Engineer: How does a binder grip a helical surface where greasy side chains lie among charged ones, covering the first kind without stranding the second? The target is Mini-ribonuclease 3 from a Tissierellia bacterium, and the binder is a 93-residue minibinder.

Target: MEAQLGSYNALELAYLGDAVYELAVRKALIDQGSRQMVVHNRAAFAMVNAEAQARALQFLSDQLSEDELDIVRYGRNAKGGTAKSSSLGDYRLATGLECLLGHLFLSQNHDRITHLMDQIIDYLKKGDSWKID

Starting design: SSDDDDEEDERRAREIFAQLRALMERAPDFTSAFFPFQSQIKDVAKSSPSESFYTSLIELLVKDGMEQAKDPAKKRLAKNKIAFAYYVAMQSR

Co-folded model of the target and the binder:
């Protein structure tokens, strides 16, 4: 599908995808049962930060179609790269993942989003997840 | 006709959107907005709304969120509106 829906550029798609990603993470934590909000916010932050998203994308890369990889590259290439931290590579990978999720959301491919997010959350919880499971 | 039903669904979506927008703008954080939002969408779902209703509501939330995101001071609120549009999309399935 062309990126004609809403005529959003890569950064706008990444903004949409950031929101989609965060909802999926926070809903999964809420579904595990209610504890203190501070603990849930810390766990959510551990999964939504750029480093976590970069690792998630690397984990998923073999499962993405060529069309999906094209969208990831579109997001990775969207910034002029002014972040001068050691996380610039992570930031660009995270933007690529978010761009893919934003695209899938506008394409109404919600089953694909659910599939990818379930795998991401399982991966992050088993790897360097924070102490809330 | 289906046109009349679509107009009613769009009107209902605008009414629900206005209520949700006010709720989200007053909430101090994601969780405080999410539970009342979820409750209202579950109540609406009991009447088995049409695809037109859900499409209209999602579009309103996304458009409002994307426009609000242009203001750096409101990026968190805007992001929440878009996250909630995705939640609505999950319910329409």
């Amino acid at each position: 599908m062309e990126a004609q829906l809403g005529s959003y550029n890569a950064l706008e798609l990444a903004y949409l995808g950031d929101a989609v990603y965060e909802l999926a993470v926070r809903k999964a934590l809420i579904d595990q049962g209610s504890r203190q909000m501070v603990v849930h916010n810390r766990a959510a932050f551990a999964m939504v930060n750029a480093e976590a998203q970069a690792r998630a994308l690397q984990f998923l890369s073999d499962q993405l179609s060529e069309d999906e990889l094209d969208i990831v590259r579109y997001g990775r290439n969207a910034k002029g790269g002014t972040a001068k931290s050691s996380s610039l590579g992570d930031y660009r990978l995270a933007t690529g993942l978010e761009c893919l999720l934003g695209h899938l959301f506008l394409s109404q491919n919600h089953d694909r989003i659910t599939h990818l997010m379930d795998q991401i959350i399982d991966y992050l919880k088993k790897g360097d997840s924070w102490k809330i499971d | 006709s289906s046109d009349d039903d679509d107009e009613e669904d769009e009107r209902r979506a605008r009414e629900i959107f206005a209520q949700l927008r006010a709720l989200m703008e007053r909430a101090p954080d994601f969780t405080s907005a999410f539970f009342p939002f979820q409750s209202q969408i579950k109540d609406v779902a009991k009447s088995s709304p049409s695809e037109s209703f859900y499409t209209s509501l999602i579009e309103l939330l996304v458009k409002d969120g994307m426009e609000q995101a242009k203001d750096p001071a409101k990026k968190r609120l805007a992001k929440n509106k878009i996250a909630f549009a995705y939640y609505v999309a999950m319910q329409s399935r």

Analyst: Every structure and outcome here is computed, not measured. The target offers a hydrophobic patch around Leu16, Ala19, Val20, Leu23 and Phe105, bordered by Asp18, Glu22, Arg26 and Lys27. The binder meets it with its second, third and fourth helices.

Engineer: What happens when M66E, R76G and Y86F go into the starting design?

Analyst: It ranks far lower, with no reliable pose. Binder Met66 originally lies against target Tyr8, Glu12, Tyr15 and Leu16, so glutamate would bring like charge near Glu12. Glycine removes binder Arg76's salt bridge to target Glu22, and phenylalanine drops binder Tyr86's hydroxyl. Any of these could contribute.

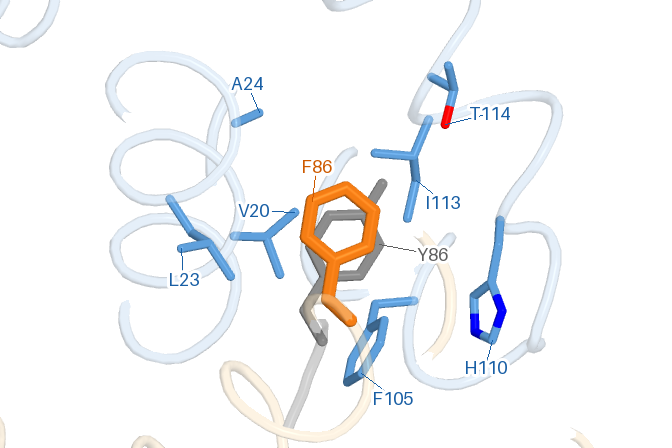
Y86F near target Val20, Leu23, Phe105 and Ile113, with the old side chain gray, the new one orange and target residues blue. Each close-up shows one of several predicted models, with close polar atoms joined by dashes; the description keeps to bonds found in a majority of the models.

Engineer: And Y86F with A85S and A89E?

Analyst: That is predicted to bind much more weakly. Binder Phe86 keeps the tyrosine's contacts with target Val20, Leu23, Phe105 and Ile113, and adds His110. Binder position 85 still grazes target Phe105, and 89 still meets target His110. The contacts don't explain the drop.

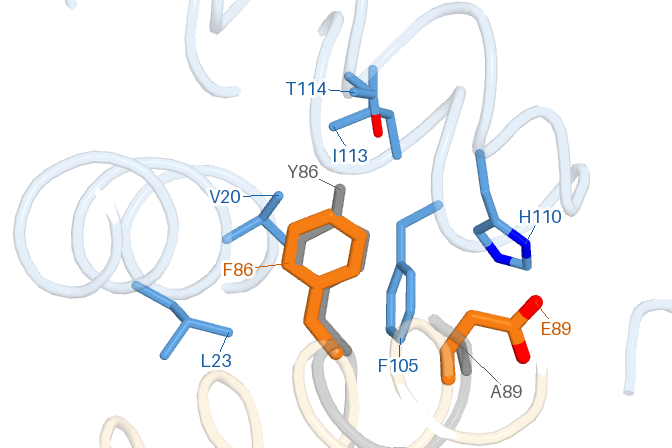
Y86F and A89E beside target Leu23, Phe105 and His110.

Engineer: How about F30H, M66T and A69L?

Analyst: The trial underperforms badly in silico and yields no trustworthy complex. Binder Phe30 normally rests on target Leu23 and Arg26, and histidine is more polar. Threonine probably lacks binder Met66's reach, while leucine may crowd the spot where binder Ala69 meets target Tyr15.

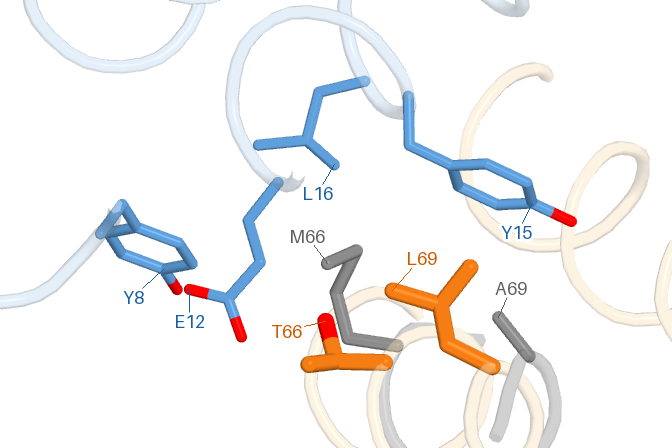
M66T and A69L near target Tyr8, Glu12, Tyr15 and Leu16.

Engineer: What do A69M, M90Y and R93L do?

Analyst: Together they are expected to hurt greatly. Binder Met69 still contacts target Tyr15, but position 90 switches from target Lys27 to Thr114. Binder position 93 trades its salt bridge with target Asp111 for packing against His110. Larger or greasier side chains evidently don't guarantee a better fit.

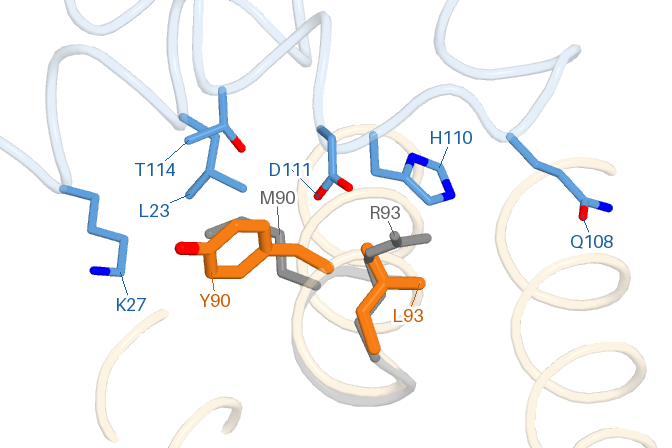
R93L and M90Y among target Lys27, His110, Asp111 and Thr114.

Engineer: What about T55N with R93Q?

Analyst: This pair is predicted to bind more tightly and becomes the working design. Binder position 55 has no consistent target contact before or after, and Gln93 only brushes target His110 and Asp111. The contacts leave the gain unexplained, though the lost salt bridge appears dispensable.

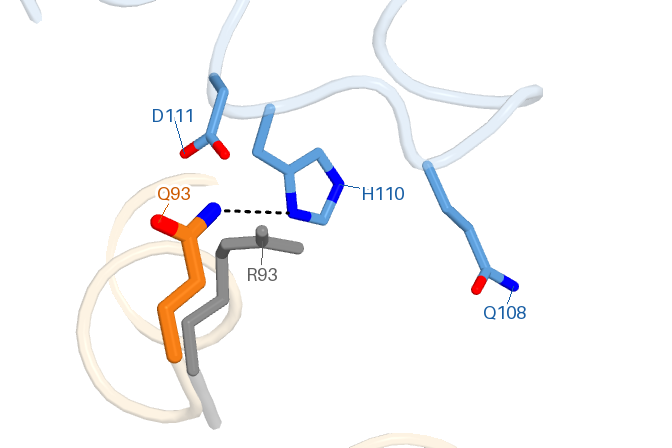
R93Q beside target Gln108, His110 and Asp111.

Engineer: On that working design, what of A69L, Y86L and Q93E?

Analyst: They rank far lower, and no pose is dependable. Leucine may fill the target's hydrophobic patch less well than binder Tyr86's ring. Binder Leu69 again adds bulk by target Tyr15, and Glu93 could repel target Asp111. The trial cannot separate these effects.

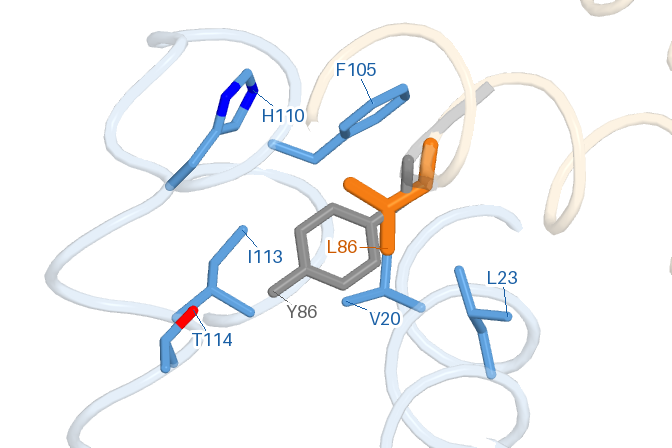
Y86L near target Val20, Leu23, Phe105 and Ile113.

Engineer: And F30D with A83P?

Analyst: The combination is predicted to be very harmful, leaving the pose uncertain. Aspartate puts charge where binder Phe30 covers target Leu23. Binder Ala83 sits in the fourth helix against target Ala19 and Leu23, and proline, lacking a backbone amide hydrogen, could distort that helix.

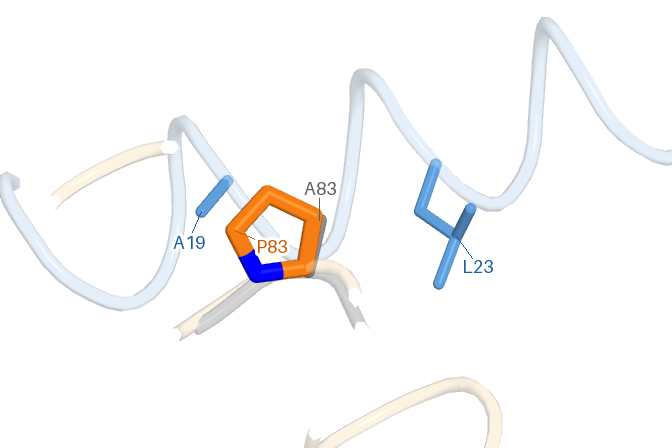
A83P facing target Ala19 and Leu23.

Engineer: How do E59L and Y87R fare?

Analyst: They are predicted to bind far more weakly. Binder Glu59 lies against target Gln4 and Leu5, whereas leucine only skims Met1 and Gln4, and binder Lys63 also loses Leu5. Binder Arg87 gives up the tyrosine's contact with target Leu23 while staying beside positively charged Lys27. Thinner packing at both places is a plausible cause.

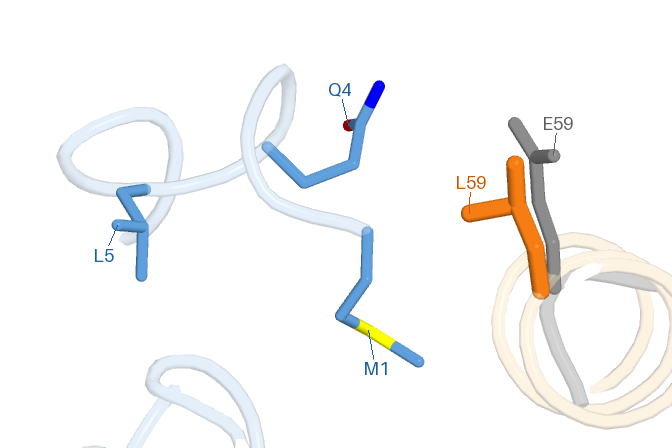
E59L near target Met1, Gln4 and Leu5.

Engineer: What comes of F34I, K63D and R76M?

Analyst: A much lower rank. Binder Phe34 covers target Leu23 and Ile30, but isoleucine scarcely reaches Leu23. Binder Asp63 loses the lysine's packing on target Gln4 and Leu5 and its hydrogen bond to Gln4's backbone. Binder Met76 cannot pair with target Glu22, and Tyr87 leaves target Lys27. A new contact between binder Ala85 and target Phe105 apparently cannot compensate.

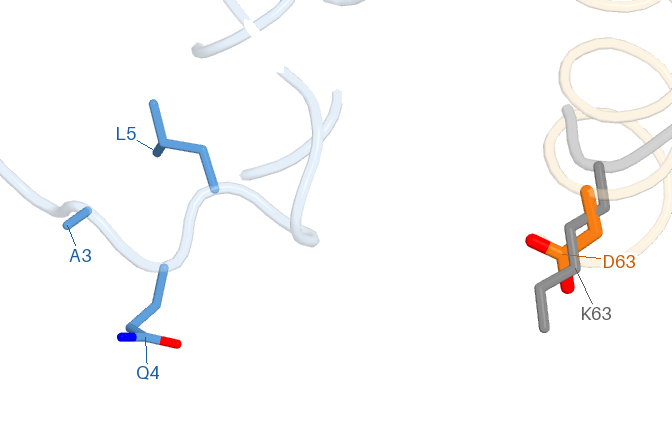
K63D beside target Ala3, Gln4 and Leu5.

Engineer: And I58Y with Y86Q?

Analyst: These are expected to hurt severely, and the binder has no convincing placement. Both original binder residues touch target Phe105. Tyrosine may be too bulky at 58, while glutamine at 86 offers a polar amide to a greasy surface.

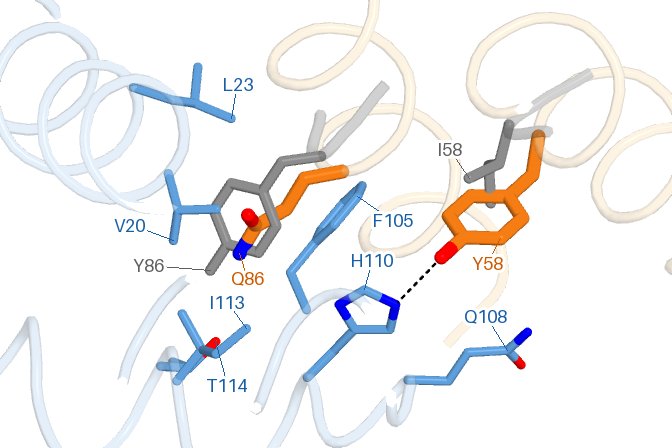
Y86Q and I58Y around target Leu23, Phe105 and Ile113.

Engineer: What about Q40R, E59I and K63E?

Analyst: This set outperforms the working design in silico and replaces it. Binder Ile59 keeps target Gln4 and Leu5 and adds Met1. Binder Glu63 loses target Gln4 but retains Leu5, and Asn55 gains a hydrogen bond to target Gln108. Binder position 40 stays without a steady contact. Unlike the earlier Leu59 and Asp63, these side chains keep hold of target Leu5, which may matter, though no mutation is isolated.

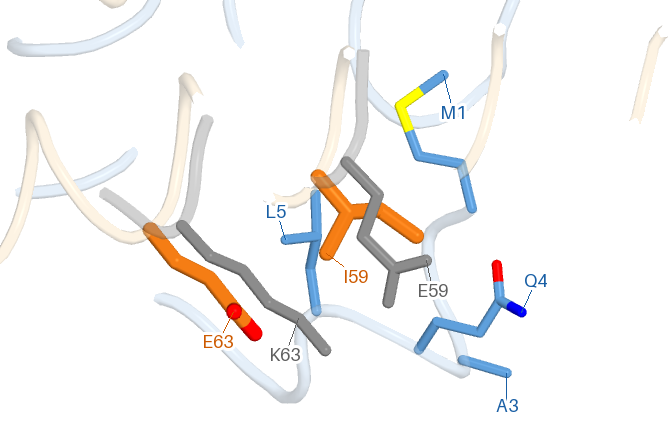
E59I and K63E near target Met1, Gln4 and Leu5.

Engineer: Do D43E and K75R change anything?

Analyst: They are predicted to be harmless, with about the same rank, and aren't kept. Binder position 43 has no lasting target contact either way. Position 75 keeps its hydrogen bond to target Tyr15 through the binder's backbone, which either side chain allows.

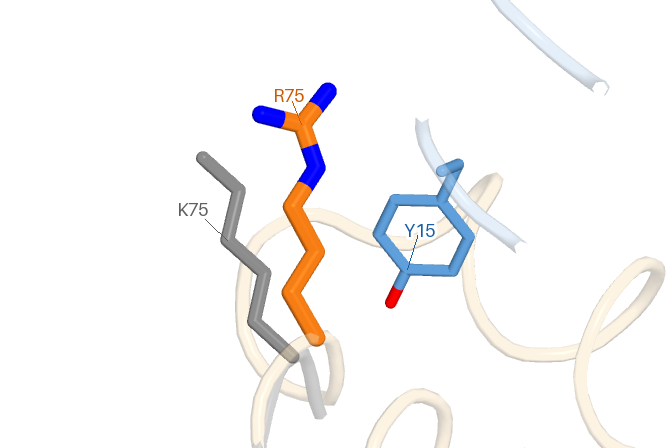
K75R beside target Tyr15.

Engineer: And K75R with T31D and A78G?

Analyst: The rank is essentially unchanged, so the working design stays. Where binder Thr31 grazes target His40, aspartate forms a salt bridge with Arg26 and contacts Met37. Binder Arg75 and Lys79 add packing on target Tyr15, which position 78 still only brushes. Binder Phe30 loses target Leu23, perhaps offsetting those gains.

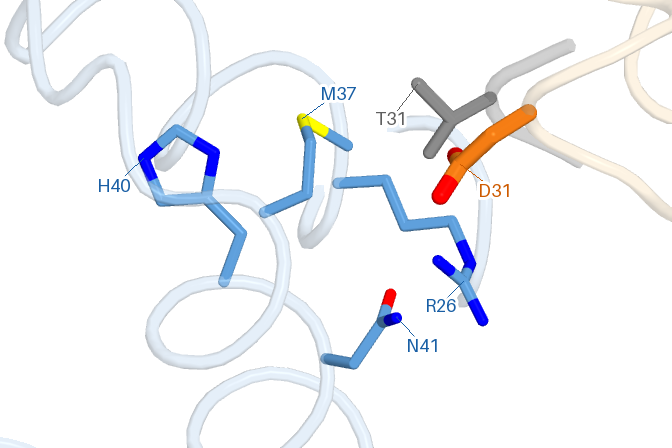
T31D among target Arg26, Met37 and His40.

Engineer: What do R76N and Y87E do?

Analyst: They are predicted to bind more weakly. Binder Asn76 escapes the arginine's like-charge encounter with target Arg26 but forfeits the Glu22 salt bridge. Binder Glu87 pairs with target Lys27 and stops covering Leu23. The new ion pair seemingly doesn't repay the losses.

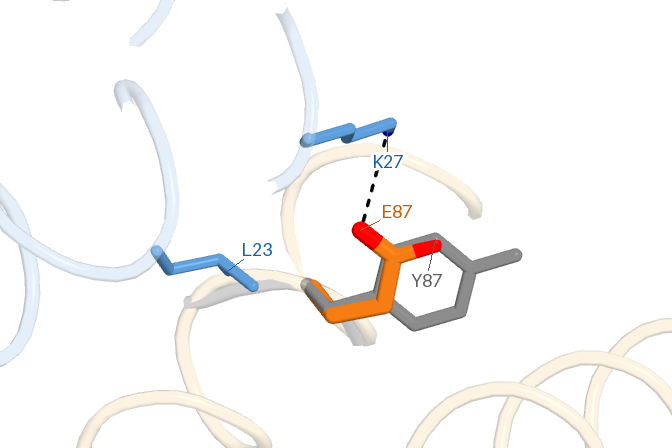
Y87E near target Leu23 and Lys27.

Engineer: How about F30Q, R76I and A83P?

Analyst: The trial ranks far lower, without a credible pose. Glutamine removes the binder's ring from target Leu23 and Arg26, isoleucine cannot pair with target Glu22, and proline again threatens the binder's fourth helix. The blame cannot be divided.

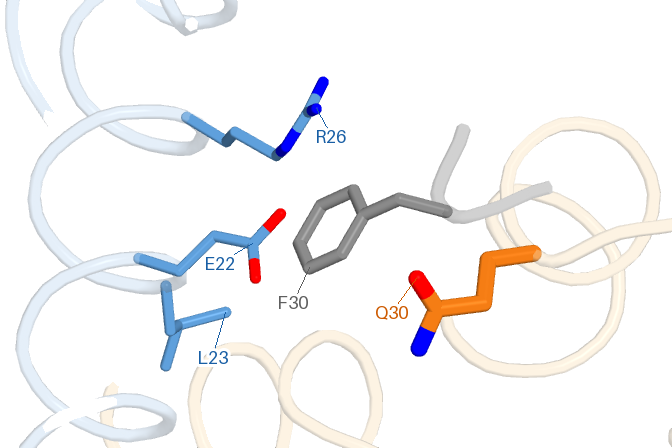
F30Q near target Glu22, Leu23 and Arg26, with the variant laid onto the earlier design's pose.

Engineer: And F35L with M90L?

Analyst: They rank about level with the working design and aren't adopted. Binder position 35 loses target Ile30, while Phe30 picks up target Glu22. Binder Met90 hardly touches target Leu23, and leucine just skims Leu23, Lys27 and Thr114. Both positions look peripheral.

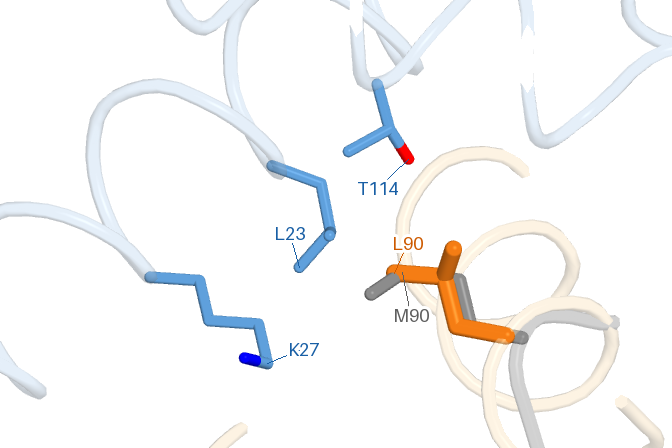
M90L near target Leu23, Lys27 and Thr114.

Engineer: Which design is best overall?

Analyst: The one carrying Q40R, T55N, E59I, K63E and R93Q. It ranks higher than the start, and its interface is confidently predicted.

Final design: SSDDDDEEDERRAREIFAQLRALMERAPDFTSAFFPFQSRIKDVAKSSPSESFYNSLIILLVEDGMEQAKDPAKKRLAKNKIAFAYYVAMQSQ

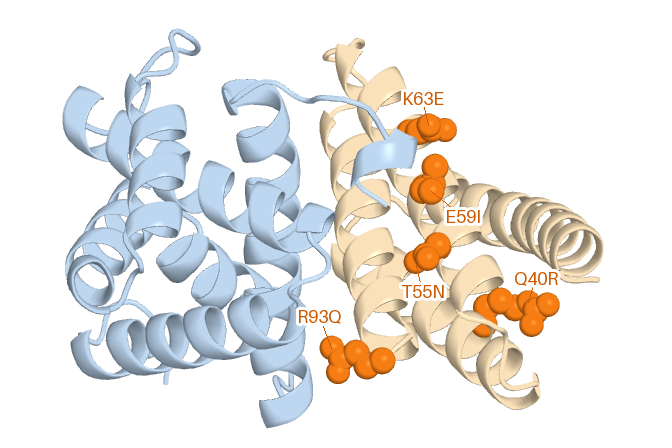
The final complex, with the target pale blue, the binder pale orange and side chains that differ from the start as orange spheres.

Engineer: So what does this target want from a binder?

Analyst: Mutations came in groups, so each preference is an inference. The predictions favor aromatic binder residues around target Leu23: Phe30, Phe34, Tyr87 and Tyr86, which also reaches target Phe105. They favor hydrophobic binder Ile58, Val62, Met66 and Ile82 across target Phe105, Leu16 and Tyr15, with small alanines at 69 and 83. Binder Arg76 and Lys79 supply positive charge for the target's Glu22 and Asp18 patch. At the edge, the favored design has binder Ile59 and Glu63 against target Leu5, and Asn55 bonding to target Gln108.

Binder positions 35, 43, 75 and 90 appear to tolerate conservative swaps. The predictions disfavor polar replacements in the hydrophobic contact area, proline in the fourth helix, and giving up packing on target Leu23 for a salt bridge.